# Side-chain replacements in a minibinder against a peptidase C39-like protein

The target, a peptidase C39-like domain-containing protein from Erysipelotrichales: MARVLNSYLFPGTSIPSADEPGYHVQTLSPDDHTQDASDTFSRRCVQNIDDGYPVFAAVDLNALYPALAHANHMVIVIGYEKNKDQITSYYIIDPYPPVQDEVHRGLKQFTAQELVRAILVNEEPAYIW

The starting minibinder, 63 residues long: MTPEEMGEEYFKKRKKLIKSFFKSKGADFEKMKKSIKNALIMLAIIFKESGELEAFDNLFDKN

This is the structural model for those sequences.
Amino acid sequence: MARVLNSYLFPGTSIPSADEPGYHVQTLSPDDHTQDASDTFSRRCVQNIDDGYPVFAAVDLNALYPALAHANHMVIVIGYEKNKDQITSYYIIDPYPPVQDEVHRGLKQFTAQELVRAILVNEEPAYIW
Amino acid sequence: MTPEEMGEEYFKKRKKLIKSFFKSKGADFEKMKKSIKNALIMLAIIFKESGELEAFDNLFDKN
């Protein structure tokens, strides 16, 4: 996914190092320190979104929508709310038609804890920033 | 039509719905406008590369 996005948006870039422009991949372990993972994700979301670049997160579908099965799912983080220096919630676009409602379609809001948990409990935890 | 044009066209077509969502949350749409537009452009790229471009045209559609 990052390589595809970079080929369109940053020609000549495949997977940059963290200091280079373009989309980066972060993989996670279920055993990672949750607070460290949350803090890193938060900082990267603020940086990306403030620059106009959404973050793509792989999540457990069931963790966001308890009525649905466990599945490796993708959502797009397009905004956040914060209180002081702490993100309290994220705004996302969910392109999966079964979770879209009649009023706002795939636009959703989740607490920071809900979204980060959904990333960490996924069978292949990762995000693209 | 390029993915950039598709994403921008889709954003323009859906702008009222997007504004309505952020109004319902008491949130600042203008602060998030650029990332939303870019998200739609990037979705168009992804759907094009996966051969699912027809699904992108129906994104945010009721049907």

The site spans a largely nonpolar surface. Binder helix 1 lies against target Y91 and the stretch from H104 to Q109. Helix 2 runs from target G79 and I78, past G52, P54 and F56, to the helix carrying V4, L5 and Y8. The binder's tail reaches target P95 and R105.

All structures and outcomes here are computed rather than measured, with each effect judged from a predicted interface. Each mutant is built on and compared with the working design, the best sequence so far.

## L17F, F22Y and I46A

Binder L17 initially rests on target H104 and R105, F22 on target I78 and Y91, and I46 on target M1, L5 and F56. With all three replaced, the mutant underperforms in silico. F17 adds target V103 and L107 and Y22 keeps its partners, but A46 retains only M1. Lost packing may contribute, though the effects cannot be separated.

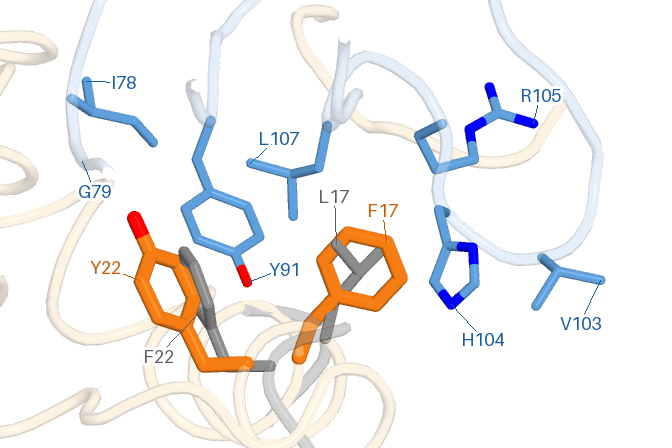
L17F and F22Y near target I78, Y91, H104 and L107, with old side chains gray, new ones orange and target residues blue. Each close-up shows one of several predicted models, with close polar atoms joined by dashes; only those that persist from model to model count as bonds in the text.

## F22E, M32R and F60L

These replacements affect F22 on target I78 and Y91, M32 on target G79 and Y91, and the tail's F60 on target I93, R105 and G106. Predicted affinity is far lower. R32 forms a salt bridge with target E81, but E22 has no stable contact and L60 only grazes target R105. Putting a carboxylate beside a nonpolar surface is one plausible cost.

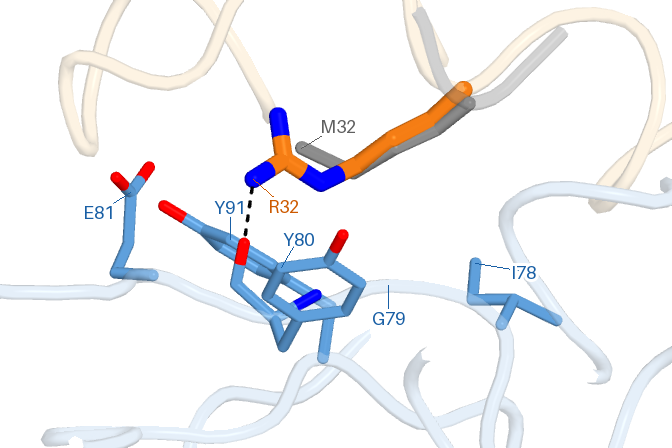
M32R beside target G79, Y80, E81 and Y91.

## S35A

In helix 2, S35 sits against target G52 and I78, hydrogen bonding to the I78 backbone. Alanine is predicted to be neutral. It keeps both neighbors and adds target I49, suggesting that the hydroxyl is dispensable.

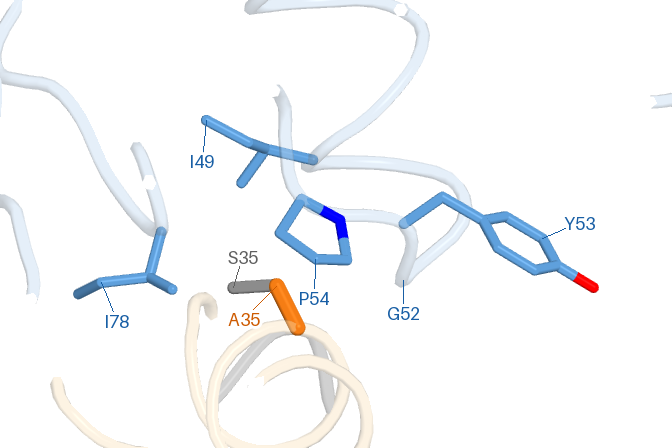
S35A among target I49, G52 and I78.

## M32Q, I45T and L59E

Three nonpolar residues become more polar: M32 on target G79 and Y91, I45 on target Y8, and L59 on target P95. Predicted binding is about the same. Q32 keeps only G79, while T45 and E59 shift to target P16 and P97. The contacts do not explain this tolerance.

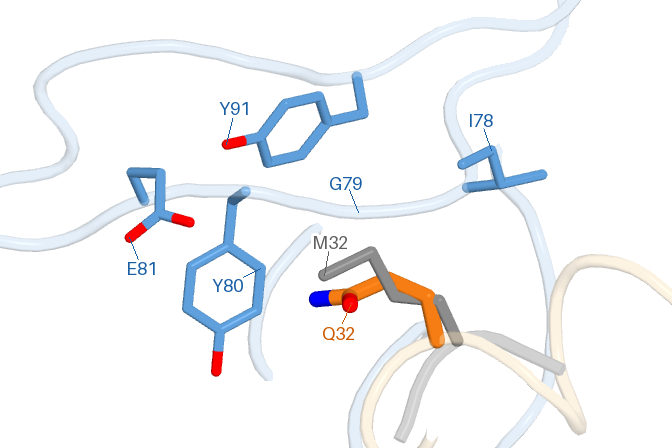
M32Q near target G79 and Y91.

## N38L, E49Y and K62V

N38 hydrogen bonds to the target G52 backbone, E49 touches target V4 and bonds to Y8, and K62 brushes target E102 and R105. Replacing them is predicted to diminish binding. L38 lies against target Y53 and P54, Y49 against Y8, and V62 makes no lasting contact. Both hydrogen bonds disappear, and the new packing may not compensate.

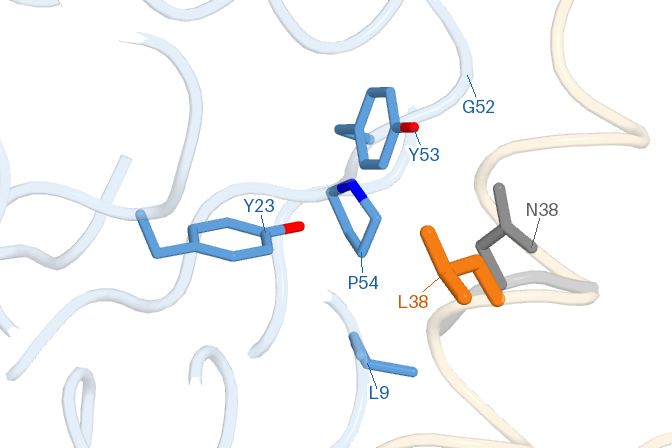
N38L beside target G52, Y53 and P54.

## A27F

A27, in the loop between the binder's helices, touches target Y91. The phenylalanine mutant is predicted to bind worse. Its ring reaches target E81 as well, but binder S20 loses its hydrogen bond to target H104 and S35 its packing against I78. Bulk in this loop may shift both helices.

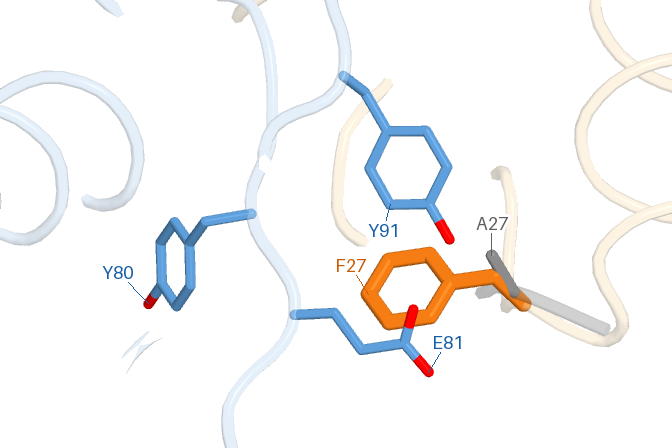
A27F next to target E81 and Y91.

## K62F

The tail's K62, in marginal contact with target E102 and R105, becomes phenylalanine. Predicted affinity hardly moves. F62 merely skims target P97, probably burying too little surface to matter.

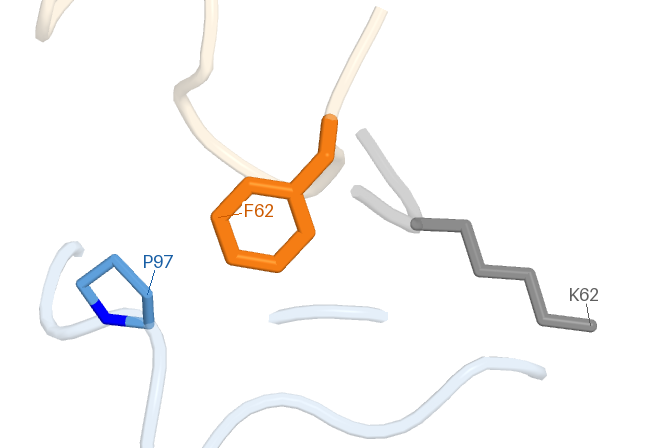
K62F near target P97, with the old binder laid onto the new pose.

## F22Y

This replacement adds a hydroxyl to the ring resting on target I78 and Y91. It is predicted to be deleterious. Y22 makes only faint contact with either residue. Tyrosine kept those contacts in the earlier triple mutant, so the ring can fit, but accommodating its polar tip may carry a cost.

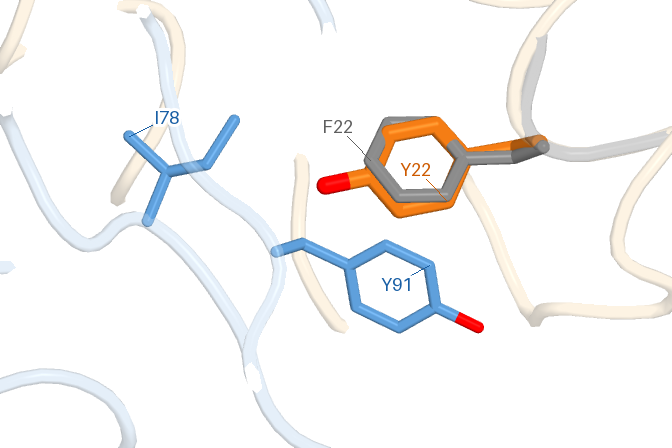
F22Y beside target I78 and Y91.

## M32Y

M32, early in helix 2, lies over target G79 and Y91. Tyrosine is predicted to boost binding, and M32Y enters the working design. Y32 keeps both contacts, adds target I49 and Y80, and hydrogen bonds to the Y80 backbone. The likely advantage is a broad, rigid ring that covers more surface while its hydroxyl finds a partner.

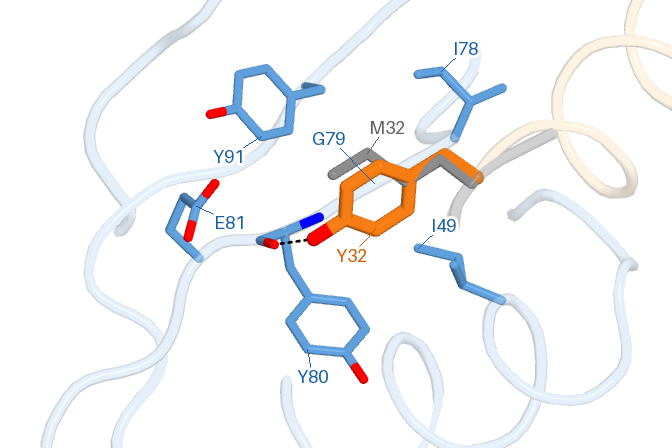
M32Y among target I49, G79, Y80 and Y91.

## Y10L, S35A and I36V

Binder Y10 has no persistent target contact, S35 meets target G52 and I78, and I36 also leans on I78. The mutant outperforms the working design in silico, and all three replacements are carried forward. L10 stays off the interface, A35 and V36 keep their packing partners, and binder F22 regains an I78 contact lost with M32Y. Smaller side chains may let the helices settle around I78, but S35A was neutral alone and no single replacement can be credited.

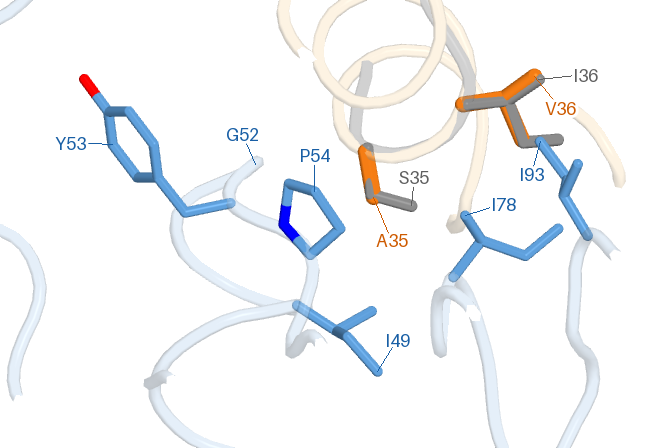
S35A and I36V near target G52, P54 and I78.

## M42A, E52D and F60L

M42 spreads across target L5, L9, Y23, Y53, P54 and F56. Binder E52 has no stable contact, and F60 now touches target I93, R105 and L107. Predicted affinity is higher with the three replacements, which join the working design.

A42 touches only target F56, D52 remains free, and L60 meets target G106 and L107. Meanwhile binder N38 gains target Y53 and I45 gains target V4. Removing the methionine may let helix 2 seat differently, although its effect is not isolated. A residue with many contacts can evidently still be replaceable.

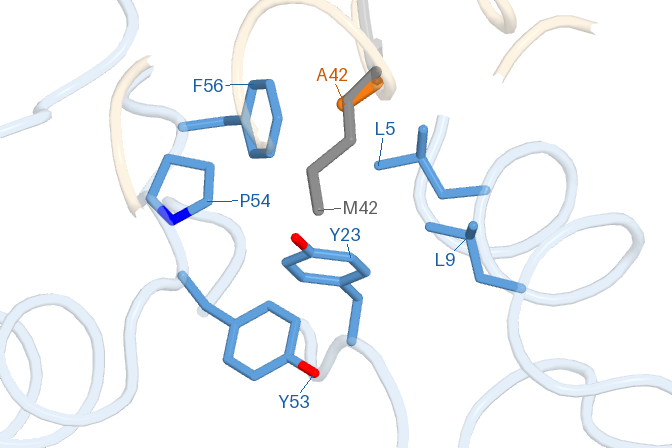
M42A facing target L5, Y23, P54 and F56.

## F21Y, Y32W and A42N

F21 nestles among target Y91, H104, L107 and K108. Y32 covers target I49, G79 and Y91 and bonds to Y80, while A42 touches target F56. Together the replacements are predicted to be neutral, and they are not kept. Y21 adds hydrogen bonds to the target K108 and Q109 backbones, and N42 to target Y23. However, W32 lacks the Y80 bond, and binder L17 and S20 lose their H104 contacts. Gains and losses may cancel.

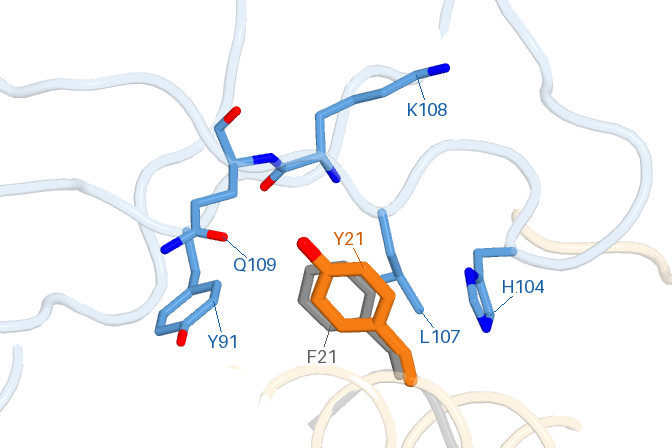
F21Y among target Y91, H104, K108 and Q109.

## A39F

A39, midway along helix 2, faces target P54. With phenylalanine here, the design is predicted to bind far worse. F39 also reaches target F56, I76 and I93, but binder A42, L43 and I45 lose target F56, I76 and V4, respectively. The ring probably wedges the helix away from a surface that a methyl group fits closely.

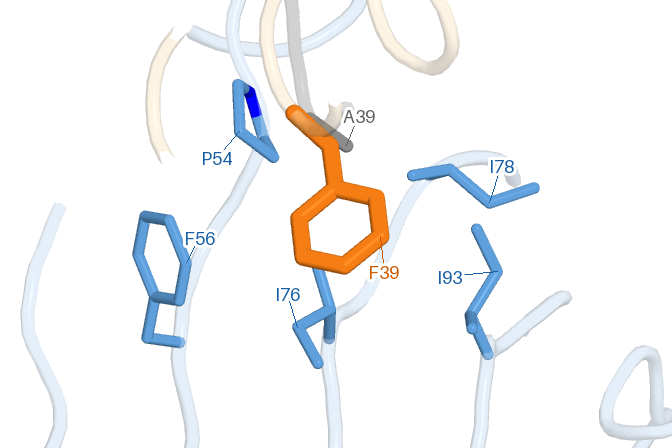
A39F against target P54, F56, I76 and I93.

## P3L, L43M and E49Y

P3 touches target Y8, L43 touches target I76, and E49 meets target V4 while hydrogen bonding to Y8. This combination underperforms in silico. Each new side chain keeps its packing partner, but the Y8 bond is gone. Both mutants containing E49Y lose that bond and fare worse, though neither isolates the replacement.

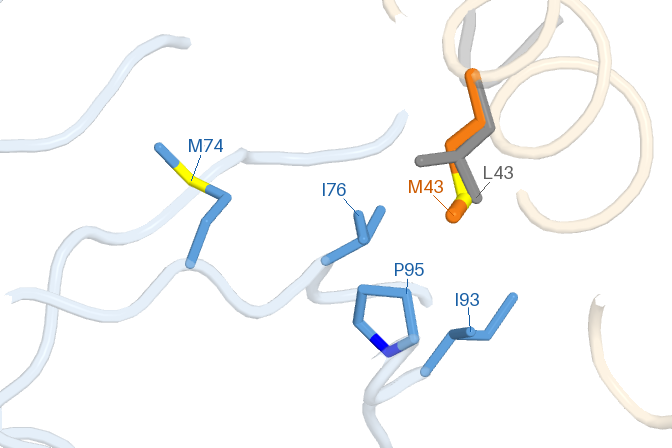
L43M near target M74, I76 and I93.

## A27R

The loop alanine against target Y91 becomes arginine. The change is predicted to be deleterious. R27 forms a salt bridge with target E81 but leaves Y91, and binder Y32 trades its I49 contact and Y80 bond for a bond to E81. As with phenylalanine, a large residue here seems to disturb other contacts.

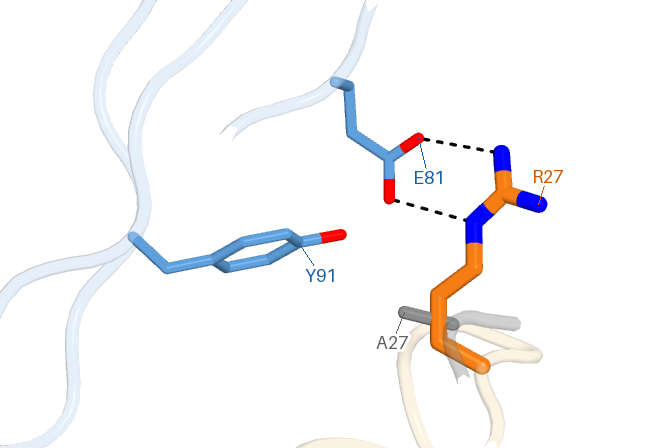
A27R beside target E81 and Y91.

## E49D

This replacement shortens the acidic side chain that touches target V4 and bonds to Y8. Predicted binding is essentially unchanged, so E49 stays. D49 keeps V4 without the hydrogen bond. Losing that bond is therefore unlikely, by itself, to explain the E49Y mutants.

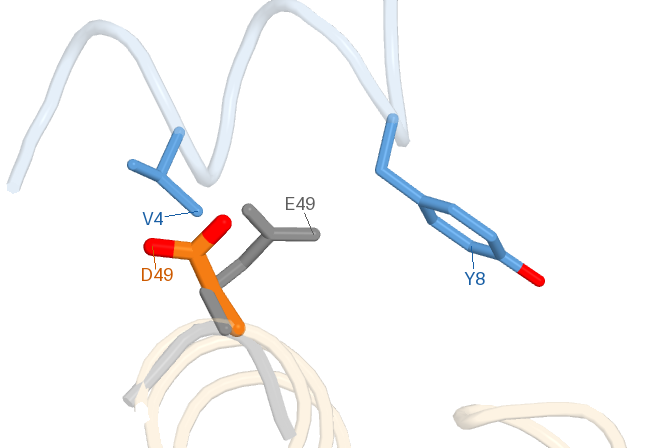
E49D next to target V4 and Y8.

## L17V, V36I and K62F

L17 now spans target H104, R105 and L107, V36 touches target I78, and K62 grazes target R105. The mutant has lower predicted affinity. V17 reaches only H104, I36 stays on I78 while binder F22 loses it, and the F62 backbone bonds to R105. Reduced reach at position 17 or crowding around I78 could be responsible.

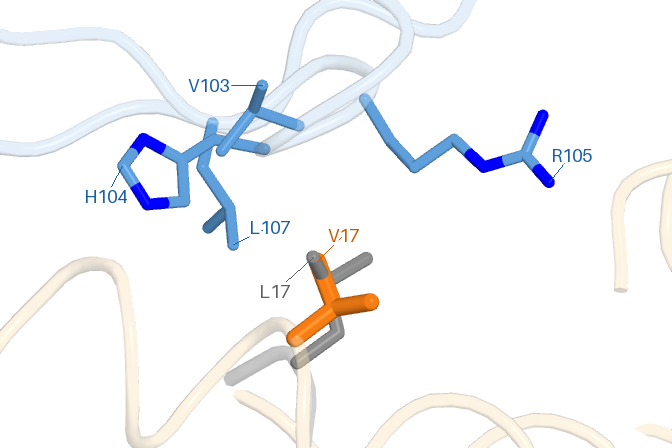
L17V near target H104, R105 and L107.

## A35G, I46V and L59F

A35 rests on target G52 and I78, I46 on target M1 and L5, and L59 on target P95. These replacements are predicted to diminish binding sharply. G35 and F59 make only glancing contacts, and V46 loses L5. Packing thins at all three positions, and glycine may also destabilize helix 2.

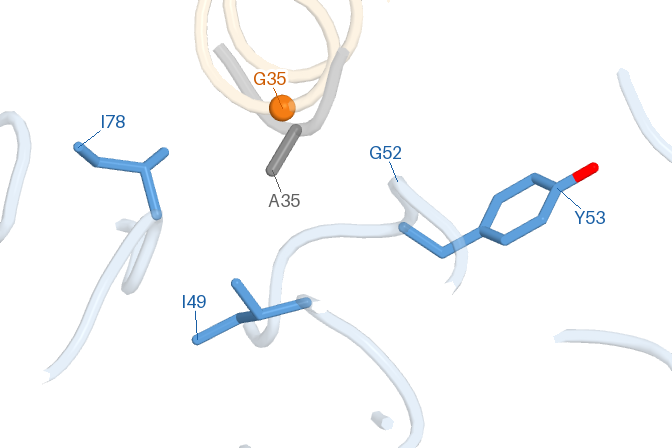
A35G among target I49, G52 and I78.

## The design with Y10L, M32Y, S35A, I36V, M42A, E52D and F60L

The best design overall: MTPEEMGEELFKKRKKLIKSFFKSKGADFEKYKKAVKNALIALAIIFKESGDLEAFDNLLDKN

It is predicted to bind far better than the starting design, and its interface is modelled with confidence.

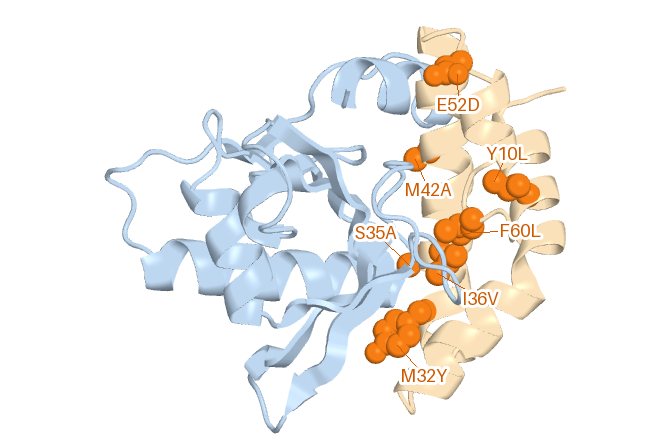
The whole final complex, with the target pale blue, the binder pale orange and side chains that differ from the start as orange spheres.

## What this target wants from a binder

The predictions favor aromatic and nonpolar coverage around target I78, Y91 and L107. Binder L17, F21 and F22 supply it from helix 1, with phenylalanine preferred to tyrosine at 22. Tyrosine at 32, which also reaches the target Y80 backbone, is the only replacement predicted to help when made alone.

Along helix 2, the favored pattern is small side chains at 35, 39 and 42, facing target G52, P54 and F56. Around them, nonpolar V36, L43, I45 and I46 provide packing, and N38 bonds to the target backbone. Much of this evidence comes from combined replacements. Position 49 accepts either acidic residue, and position 62 tolerates phenylalanine.

The predictions argue most directly against bulk at 39 and 27, even when it adds contacts or a salt bridge. Less certainly, they disfavor charge at 22, glycine at 35, tyrosine at 49 and shorter side chains at 17 and 46.